# Side-chain replacements in an antibody Fv against a streptococcal LytTR-type protein

The starting design is an antibody Fv modelled against an HTH LytTR-type domain-containing protein from Streptococcus.

Target sequence: METRYIFDDKVAPGVMEIHLNPKHQSVEVFLEKEIFFLNIRDILFIEINNRKTYVHTNDKVYKSHLLLRDFKEILPDYFQQIGKSQIANSLEISAINKSFSSTPKISFRHSSKTTWVSRKYYKELLMKKRSLL

Starting design: VH: EVQLVESGAEVKKPGSSVKVSCKASGGTFRNYIYTWVRQAPGQGLEWVGGFGPIEGVSNYAQKFQGRVTITADESTSTAYMELTSLTSEDTAVYYCARADWYLDIMFDPWGQGTLVTVSS VL: DIQLTQSPSSLSASVGDRVTITCQASQDDDDGLNWYQQKPGKAPNLLIYDSDTLQTGVPSRFRGSGSGTDFTFTISSLQPEDIATYYCQQYGDSSYTFGQGTRLEIK

In silico complex, binder last:
């Protein structure tokens, strides 16, 4: 027996309607030969480096086959682009270090990890953090 | 509407100093970074340095370190650039310009410029 | 020392022509590049920031593009009021660098 899932408000006659949340709660990632289904709340930031996608959590770095644009599509709005090749979980950001003409640096709540924010994305990131208060 | 109005032209002798003012009108003065860009006659644009009232921090181009001081007076909404030990190579139009404190990658608006002429 | 090289240094074009100016950076950085217009006897005026974003009030005939070290500024249909010198500008940690400028004349 197979259950069909419908992501549209329109339903054909005789079809059971099940409304699914279009946003993912977890993403498939890899560490060596192991596959993990990582809860998106555990993600600190995602970066592309040497054409490879890396997904950072508090203490680990996973690989993903998804592209940055795929993550933009499936992740909630509180994930903010912070560079051409980086997305950060704004809920996990604990501090933003910025001075005049310098490159901003962000810290995360439960990790010693940091990453840089492109100066052009800094204003949008700061405004997003303020909206979440 | 924000406008930046600079002080008048100056003629200086080599070895002296010049202080150029930039009065801002409109907007909240401390929310911006006030910067200076100069242009020698027939030449291109050269960043000198800037000052941010919120942090009270200044940054100067390496070429001008030790000779330039940029300050601001919030009570008069005026920024100042002082350049010391002048030579004939410092003859230029000095533009003040503004950057948003949150987006400091570009300058808008600009003042009308102050011509500083250094000659004996 | 970050350097920006604009090409050409000067050009003449007719009203209605497509005009292209290039800017090459000596270093690739993760950030974009800005474009300014300076009309004779006037202060510079920001046209484009972050490589391709038009500043408010700038006509749509102006366009920017590029990434890495190679950037392009285009005027799709040259107008008489576009007589100016055009500068590219890049930013780094505690620095701002301008190209040498491109003088545009109309014939």
């Amino acid at each position: 027996m197979e259950t069909r899932y419908i992501f549209d408000d329109k339903v054909a006659p005789g079809v059971m309607e099940i409304h699914l949340n279009p946003k993912h709660q977890s993403v498939e990632v890899f560490l060596e030969k192991e596959i993990f289904f990582l809860n998106i709340r555990d993600i600190l930031f995602i970066e592309i480096n040497n054409r490879k996608t890396y997904v950072h959590t508090n203490d680990k770095v996973y690989k993903s086959h998804l592209l940055l644009r795929d993550f933009k599509e499936i992740l909630p709005d509180y994930f903010q682009q912070i560079g051409k090749s980086q997305i950060a979980n704004s809920l996990e950001i604990s501090a933003i270090n910025k001075s005049f003409s310098s490159t901003p640096k962000i810290s995360f709540r439960h990790s010693s990890k940091t990453t840089w924010v492109s100066r052009k994305y800094y204003k949008e990131l700061l405004m997003k953090k303020r909206s979440l208060l | 509407e924000v406008q930046l109005v600079e002080s008048g032209a100056e003629v200086k002798k080599p070895g002296s100093s010049v202080k150029v003012s930039c009065k801002a009108s409109g907007g909240t003065f401390r929310n911006y970074i006030y910067t200076w860009v100069r242009q020698a006659p027939g030449q291109g644009l050269e960043w000198v340095g800037g000052f941010g009232p919120i942090e009270g921090v200044s940054n100067y181009a390496q070429k001008f370190q030790g000779r330039v001081t940029i300050t601001a007076d919030e009570s008069t909404s005026t920024a100042y650039m002082e350049l010391t030990s002048l030579t004939s190579e410092d003859t230029a139009v000095y533009y003040c310009a503004r950057a948003d404190w949150y987006l400091d990658i570009m300058f808008d608006p600009w003042g009308q410029g102050t011509l500083v002429t250094v000659s004996s | 020392d970050i350097q920006l090289t604009q090409s050409p240094s000067s050009l003449s074009a007719s009203v209605g022509d497509r005009v292209t100016i290039t800017c090459q950076a000596s270093q690739d950085d993760d950030d974009g590049l800005n474009w300014y217009q300076q009309k004779p006897g006037k202060a510079p005026n920001l046209l484009i920031y972050d490589s391709d974003t038009l500043q408010t009030g700038v006509p749509s005939r102006f366009r920017g593009s590029g990434s890495g070290t190679d950037f392009t500024f285009t005027i799709s249909s040259l107008q008489p009021e576009d007589i100016a010198t055009y500068y590219c500008q890049q930013y780094g940690d505690s620095s701002y660098t301008f190209g040498q400028g491109t003088r545009l004349e109309i014939k």

Residues are numbered sequentially along each chain, not by an antibody convention. All structures and binding effects described here come from computation and would need to be checked by experiment.

The Fv sits across a target loop, Lys98 to Ser101, and a positively charged helical surface running from Arg119 to Arg130. VH Ile33, Trp47 and Asn59 pack against target Phe100. CDR-H3 lies along the helical surface, with VH Asp104 forming salt bridges to target Lys98 and Arg119. CDR-L3 also meets target Arg119, and VL Asp50 pairs with target Lys120.

Each candidate is built from and compared with the template, the best design so far.

## 1. VL Ser94 and Tyr96

The first candidate has isoleucine in place of VL Ser94, whose backbone hydrogen-bonds to that of target Ser101, and arginine in place of VL Tyr96, which packs on target Ser101 and hydrogen-bonds to target Arg119.

Predicted affinity is lower, and no reliable pose emerges. Placing an arginine beside target Arg119 may cause repulsion, although the isoleucine could also contribute.

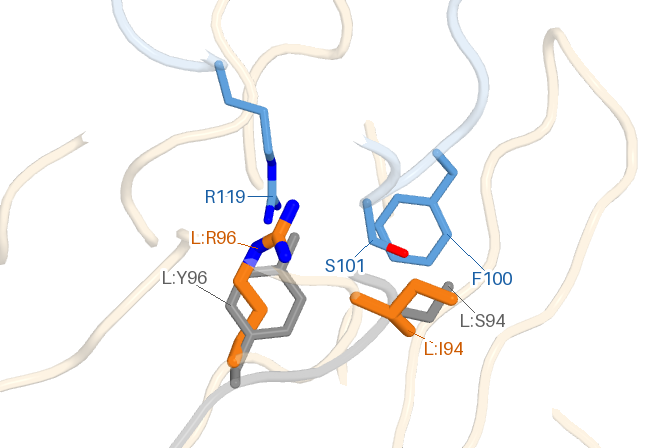
VL Arg96 and Ile94 are overlaid on the template's pose near target Phe100, Ser101 and Arg119, with old side chains gray, new ones orange and target residues blue. The close-ups each come from a single predicted structure, whose polar contacts are dashed; a bond that most other predictions lack is treated as absent in the text.

## 2. VH Gly50 and VL Tyr91

Glutamine goes in place of VH Gly50, which grazes target Phe100, and glycine in place of VL Tyr91, which packs on target Arg119.

This candidate is a poorer predicted binder, with an uncertain placement. Crowding near target Phe100 and loss of the ring against target Arg119 are both plausible causes.

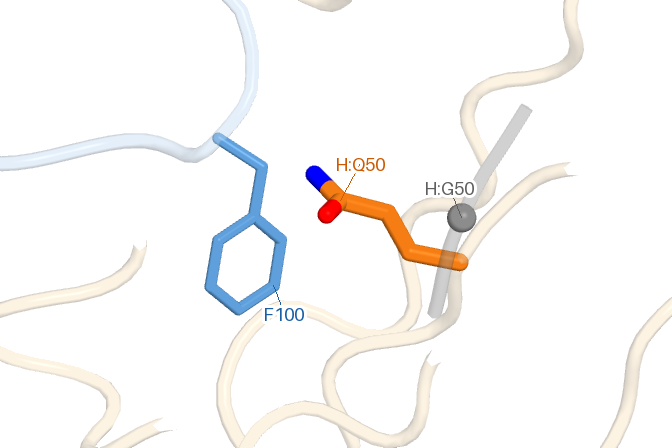
Glutamine in place of VH Gly50 is shown with target Phe100.

## 3. VH Glu55 and Tyr102

Here tyrosine stands in place of VH Glu55, which hydrogen-bonds to target Ser99 and the Phe100 backbone. Tryptophan stands in place of VH Tyr102, which packs on target Lys123, Leu126 and Arg130 and hydrogen-bonds to that arginine.

Predicted affinity is essentially unchanged, so the template stays. VH Tyr55 packs along target Lys98 to Phe100, and VH Trp102 on target Leu126 and Met127. New packing may roughly offset the lost hydrogen bonds.

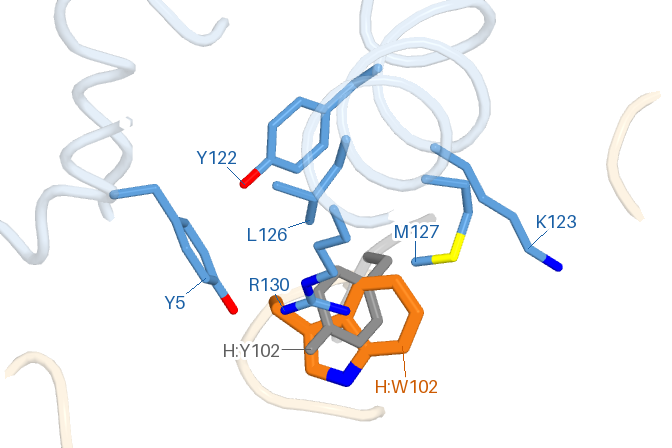
Tryptophan in place of VH Tyr102 is shown with target Lys123, Leu126, Met127 and Arg130.

## 4. VH Glu55 and VL Ser95

This candidate carries aspartate in place of VH Glu55, the hydrogen-bond partner of target Ser99 and Phe100, and tyrosine in place of VL Ser95, which has no steady target contact.

It is predicted to bind more tightly and becomes the template. VH Asp55 keeps those hydrogen bonds, VL Tyr95 just reaches target Arg119, and VH Trp101 gains packing on target Lys98 to Phe100, while VH Tyr102 loses target Arg130. The shorter acid may let the target loop settle closer, but the replacements' effects cannot be separated here.

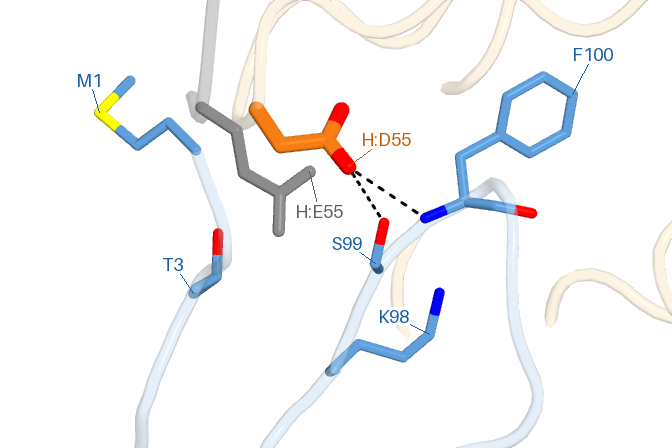
Aspartate in place of VH Glu55 is shown with target Lys98, Ser99 and Phe100.

## 5. VH Tyr102 and Asp104

Aspartate is put in place of VH Tyr102, which packs on target Lys123 and Leu126, and histidine in place of VH Asp104, which pairs with target Lys98 and Arg119.

Predicted affinity falls. The pose shifts: VH Asp102 takes over target Lys98, VH His104 hydrogen-bonds to target Lys123, and VL Asp50 loses its salt bridge to target Lys120. The acid at VH 104 probably helps hold the Fv in register.

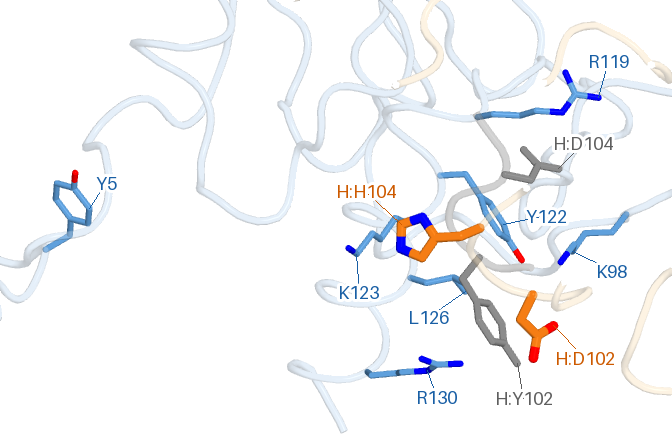
VH Asp102 and His104 are shown with target Lys98, Arg119, Lys123 and Leu126.

## 6. VH Val57 and VL Tyr96

The replacements are threonine in place of VH Val57, which brushes target Ser99 to Ser101, and isoleucine in place of VL Tyr96, which hydrogen-bonds to target Arg119.

The candidate is predicted to bind much worse and cannot be placed with confidence. Isoleucine cannot supply the tyrosine's hydrogen bond, and threonine adds polarity near target Phe100. Either could matter.

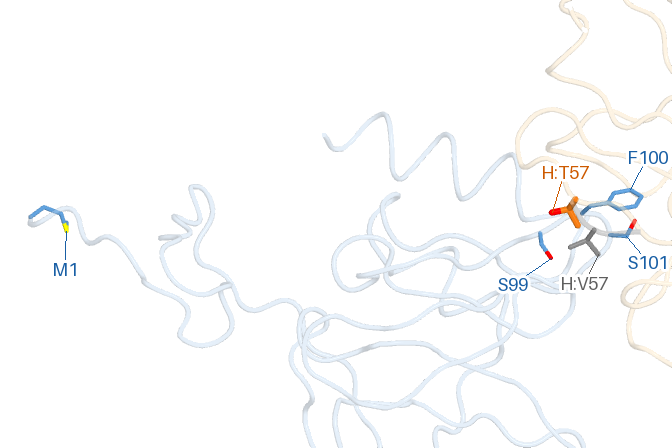
Threonine in place of VH Val57 is shown with target Ser99, Phe100 and Ser101.

## 7. VL Asp50 and Tyr96

Tryptophan is introduced in place of VL Asp50, the salt-bridge partner of target Lys120, along with valine in place of VL Tyr96, the hydrogen-bond partner of target Arg119.

Predicted binding is weaker. VL Trp50 packs on target Lys120 but cannot balance its charge, and VL Val96 makes no lasting contact. Every candidate lacking VL Tyr96 has fared worse, suggesting that its ring and hydroxyl matter, though each carries a second replacement.

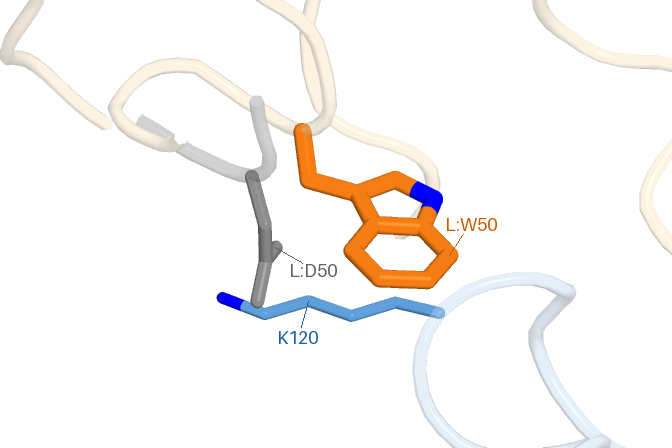
Tryptophan in place of VL Asp50 is shown with target Lys120.

## 8. VH Asp100 and Asp104

This candidate has glycine in place of VH Asp100, which pairs with target Lys123, and glutamate in place of VH Asp104, which pairs with target Lys98 and Arg119.

Predicted affinity falls sharply, and the model finds no dependable pose. Glycine removes a charge and may loosen CDR-H3, while glutamate keeps its charge but may be too long for the existing salt bridges.

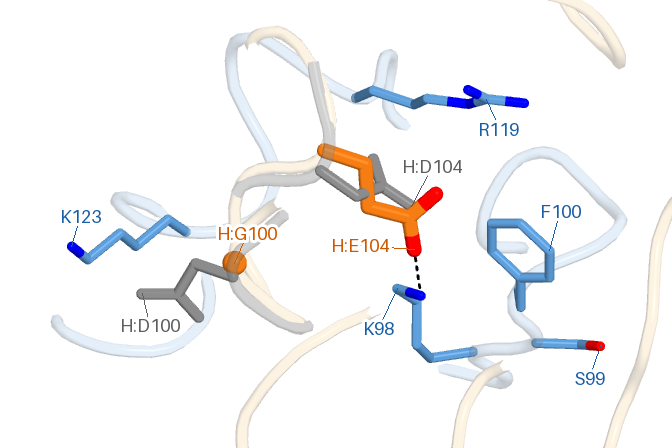
VH Gly100 and Glu104 are shown with target Lys98, Arg119 and Lys123.

## 9. VH Leu103 and VL Gly92

Glutamine appears in place of VH Leu103, which packs on target Lys120, and aspartate in place of VL Gly92, which lightly contacts target Arg119.

The candidate is predicted to bind about as well as the template, which is retained. VH Gln103 packs on target Lys123, and VL Asp92 finds no steady partner. Extra negative charge seems to offer little unless it reaches a basic residue.

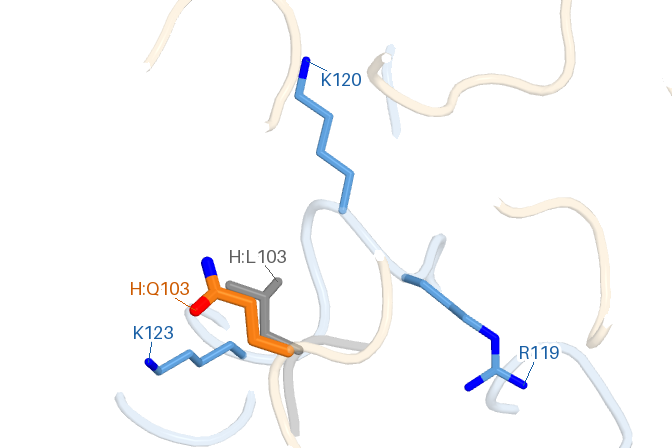
Glutamine in place of VH Leu103 is shown with target Arg119, Lys120 and Lys123.

## 10. VH Gly52 and Leu103

Alanine goes in place of VH Gly52, which skims target Phe100, and asparagine in place of VH Leu103, which rests on target Lys120.

Predicted affinity rises, and both replacements enter the template. VH Ala52 packs on target Phe100 and VH Asn103 on target Lys123, while VH Val57 and VL Tyr96 gain packing on target Ser101 and Arg119, respectively. The alanine's methyl group plausibly fills a small gap. Glutamine at VH 103 also reached target Lys123 without a net gain, so that contact alone may not explain the result.

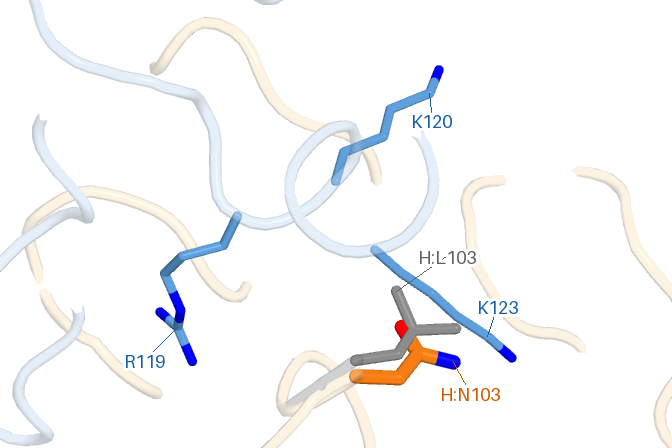
Asparagine in place of VH Leu103 is shown with target Arg119, Lys120 and Lys123.

## 11. VH Ile33 and Gly50

Here tryptophan is in place of VH Ile33, which packs on target Phe100, and alanine is in place of VH Gly50, at the edge of the same ring.

This is a far poorer predicted binder, with no well-defined pose. Both replacements add volume and may leave target Phe100 too little room.

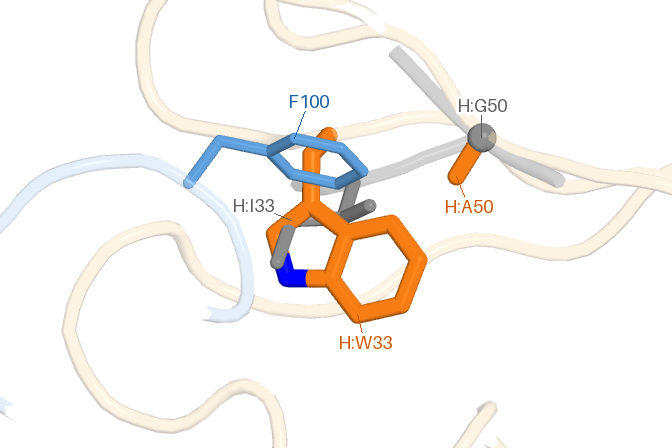
VH Trp33 and Ala50 are shown with target Phe100.

## 12. VH Val57 and VL Tyr95

The candidate has threonine in place of VH Val57, which now packs on target Phe100 and Ser101, and serine in place of VL Tyr95. In the current template, that tyrosine packs on target Phe100 and Arg119 and hydrogen-bonds to both, reaching the former's backbone.

It is predicted to bind more weakly. VH Thr57 only grazes target Phe100, VL Ser95 only grazes target Arg119, and VH Asp55 loses its hydrogen bond to the target Phe100 backbone. Serine appears too small to link the target's loop and helix as tyrosine does, though the threonine may share responsibility.

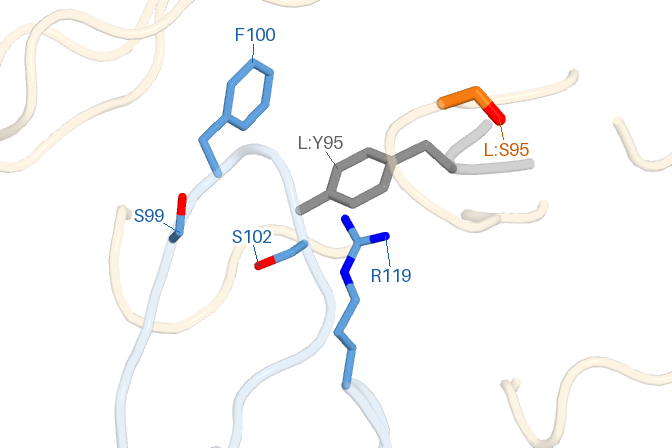
Serine in place of VL Tyr95 is shown with target Phe100 and Arg119.

## 13. VH Gly50 and Phe51

Phenylalanine is put in place of VH Gly50 and leucine in place of VH Phe51. Both original residues make only marginal contact with target Phe100.

Predicted affinity is much lower, and the binding mode is unresolved. A ring at VH 50 may occupy space that target Phe100 needs, and the leucine could alter how CDR-H2 is supported.

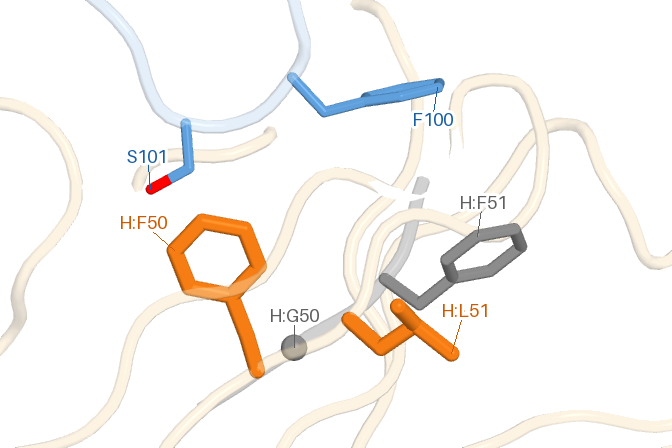
VH Phe50 and Leu51 are shown with target Phe100 and Ser101.

## 14. VH Gly50 and VL Asp31

This candidate combines asparagine in place of VH Gly50, beside target Phe100, with leucine in place of VL Asp31, which brushes target Ser118 to Lys120.

It is predicted to bind far more weakly and yields no trustworthy pose. Small, large, polar and aromatic side chains at VH 50 have all accompanied losses. This suggests that only glycine fits, although none was tested alone.

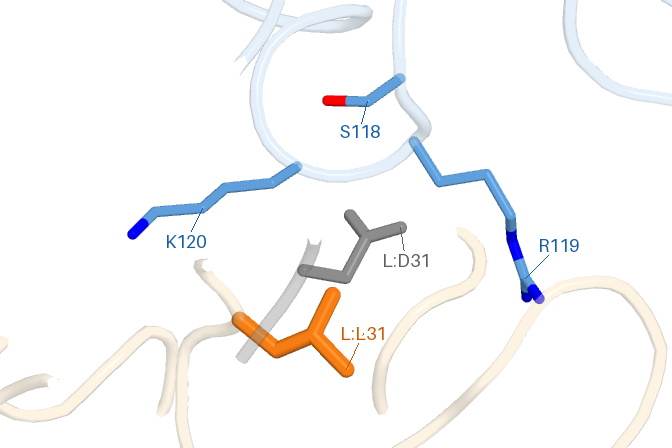
Leucine in place of VL Asp31 is shown with target Ser118, Arg119 and Lys120.

## 15. VH Phe51 and Ser58

The replacements are proline in place of VH Phe51 and threonine in place of VH Ser58, both on the fringe of target Phe100.

Predicted affinity falls steeply, leaving the pose in doubt. Such slight contacts do not explain the loss. Removing the ring at VH 51, here for a backbone-constraining proline, may distort CDR-H2.

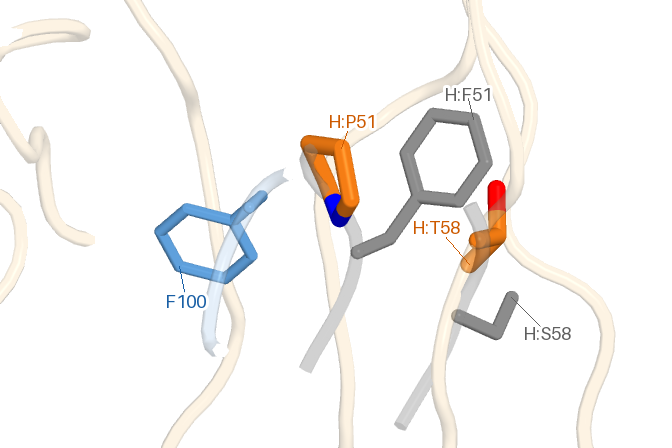
VH Pro51 and Thr58 are shown with target Phe100.

## 16. VH Tyr102 and VL Asp31

Glutamate stands in place of VH Tyr102, which now packs only on target Leu126, and serine in place of VL Asp31, which lightly touches target Ser118 to Lys120.

The candidate is a better predicted binder and becomes the template. VH Glu102 keeps the packing on target Leu126 and adds a salt bridge to target Arg130, while VL Ser31 just grazes target Lys120. The salt bridge is the likeliest explanation, though it is not isolated. The shorter aspartate, tried alongside VH His104, paired with target Lys98 instead.

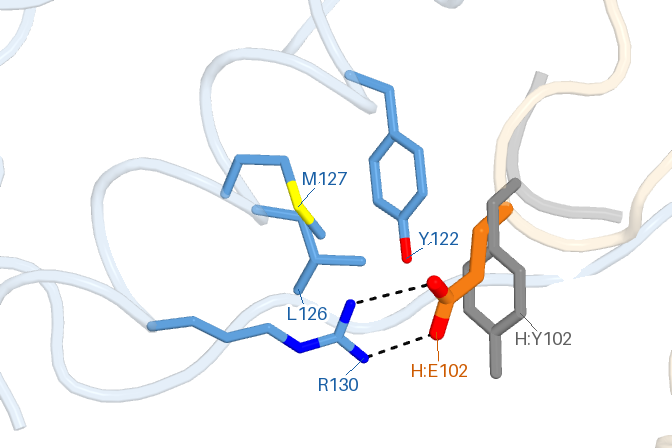
Glutamate in place of VH Tyr102 is shown with target Leu126 and Arg130.

## 17. VH Ile105 and VL Tyr95

Leucine goes in place of VH Ile105, which packs on target Arg119, and glutamine in place of VL Tyr95, which spans target Phe100 and Arg119.

Predicted affinity is lower, so the template stands. VH Leu105 preserves its packing, but VL Gln95 scarcely reaches target Arg119, and VL Tyr96 stops packing on that arginine. The same pattern appeared with serine at VL 95, pointing to the missing aromatic ring.

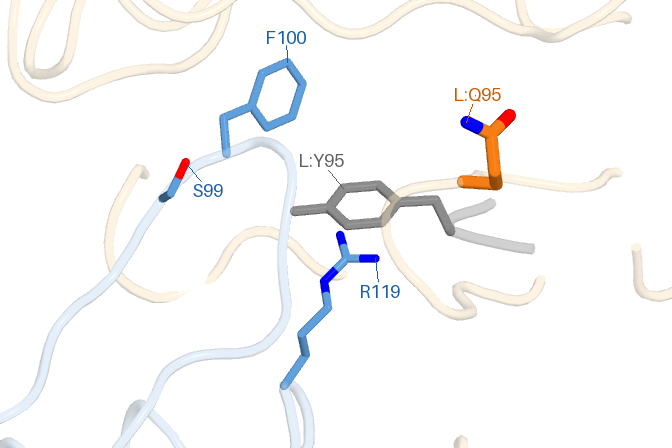
Glutamine in place of VL Tyr95 is shown with target Ser99, Phe100 and Arg119.

## The resulting design

Candidate 16 is the best overall. It carries VH Ala52, Asp55, Glu102 and Asn103, with VL Ser31 and Tyr95. It is predicted to bind far better than the starting design, and its modelled interface is moderately confident.

Final design: VH: EVQLVESGAEVKKPGSSVKVSCKASGGTFRNYIYTWVRQAPGQGLEWVGGFAPIDGVSNYAQKFQGRVTITADESTSTAYMELTSLTSEDTAVYYCARADWENDIMFDPWGQGTLVTVSS VL: DIQLTQSPSSLSASVGDRVTITCQASQDDDSGLNWYQQKPGKAPNLLIYDSDTLQTGVPSRFRGSGSGTDFTFTISSLQPEDIATYYCQQYGDSYYTFGQGTRLEIK

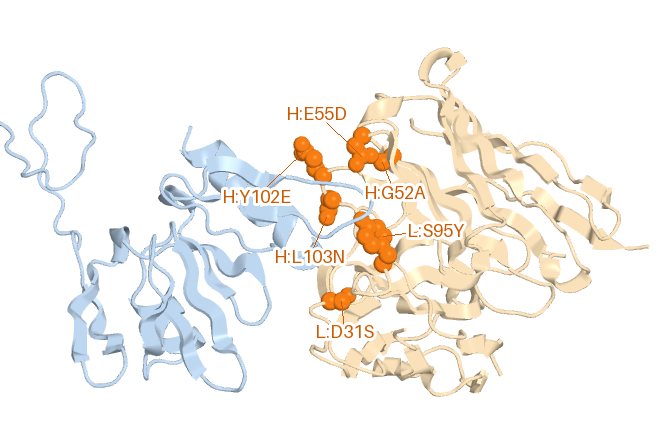
The final complex is shown with the target pale blue, the binder pale orange and side chains that differ from the start as orange spheres.

## What the target wants from a binder

The predictions favor a close fit around target Phe100, with compact nonpolar side chains at VH Ile33, Ala52 and Val57. VH Trp101 packs along the same target loop, and VH Asp55 and Asn59 hydrogen-bond to its backbone. At target Arg119 they favor tyrosines at VL 91, 95 and 96, which combine packing with hydrogen bonding, and an aliphatic residue at VH 105.

They also favor acids that reach specific positive charges: VH Asp104 for target Lys98 and Arg119, VH Glu102 for target Arg130, and VL Asp50 for target Lys120. VL Asp28 pairs with target Lys84, though it was never varied.

Since replacements were always paired, the cautions are inferences. The predictions argue against any side chain at VH 50, a bulky ring at VH 33, threonine at VH 57, replacing VH Phe51 or Asp104, and removing the CDR-L3 tyrosines around target Arg119.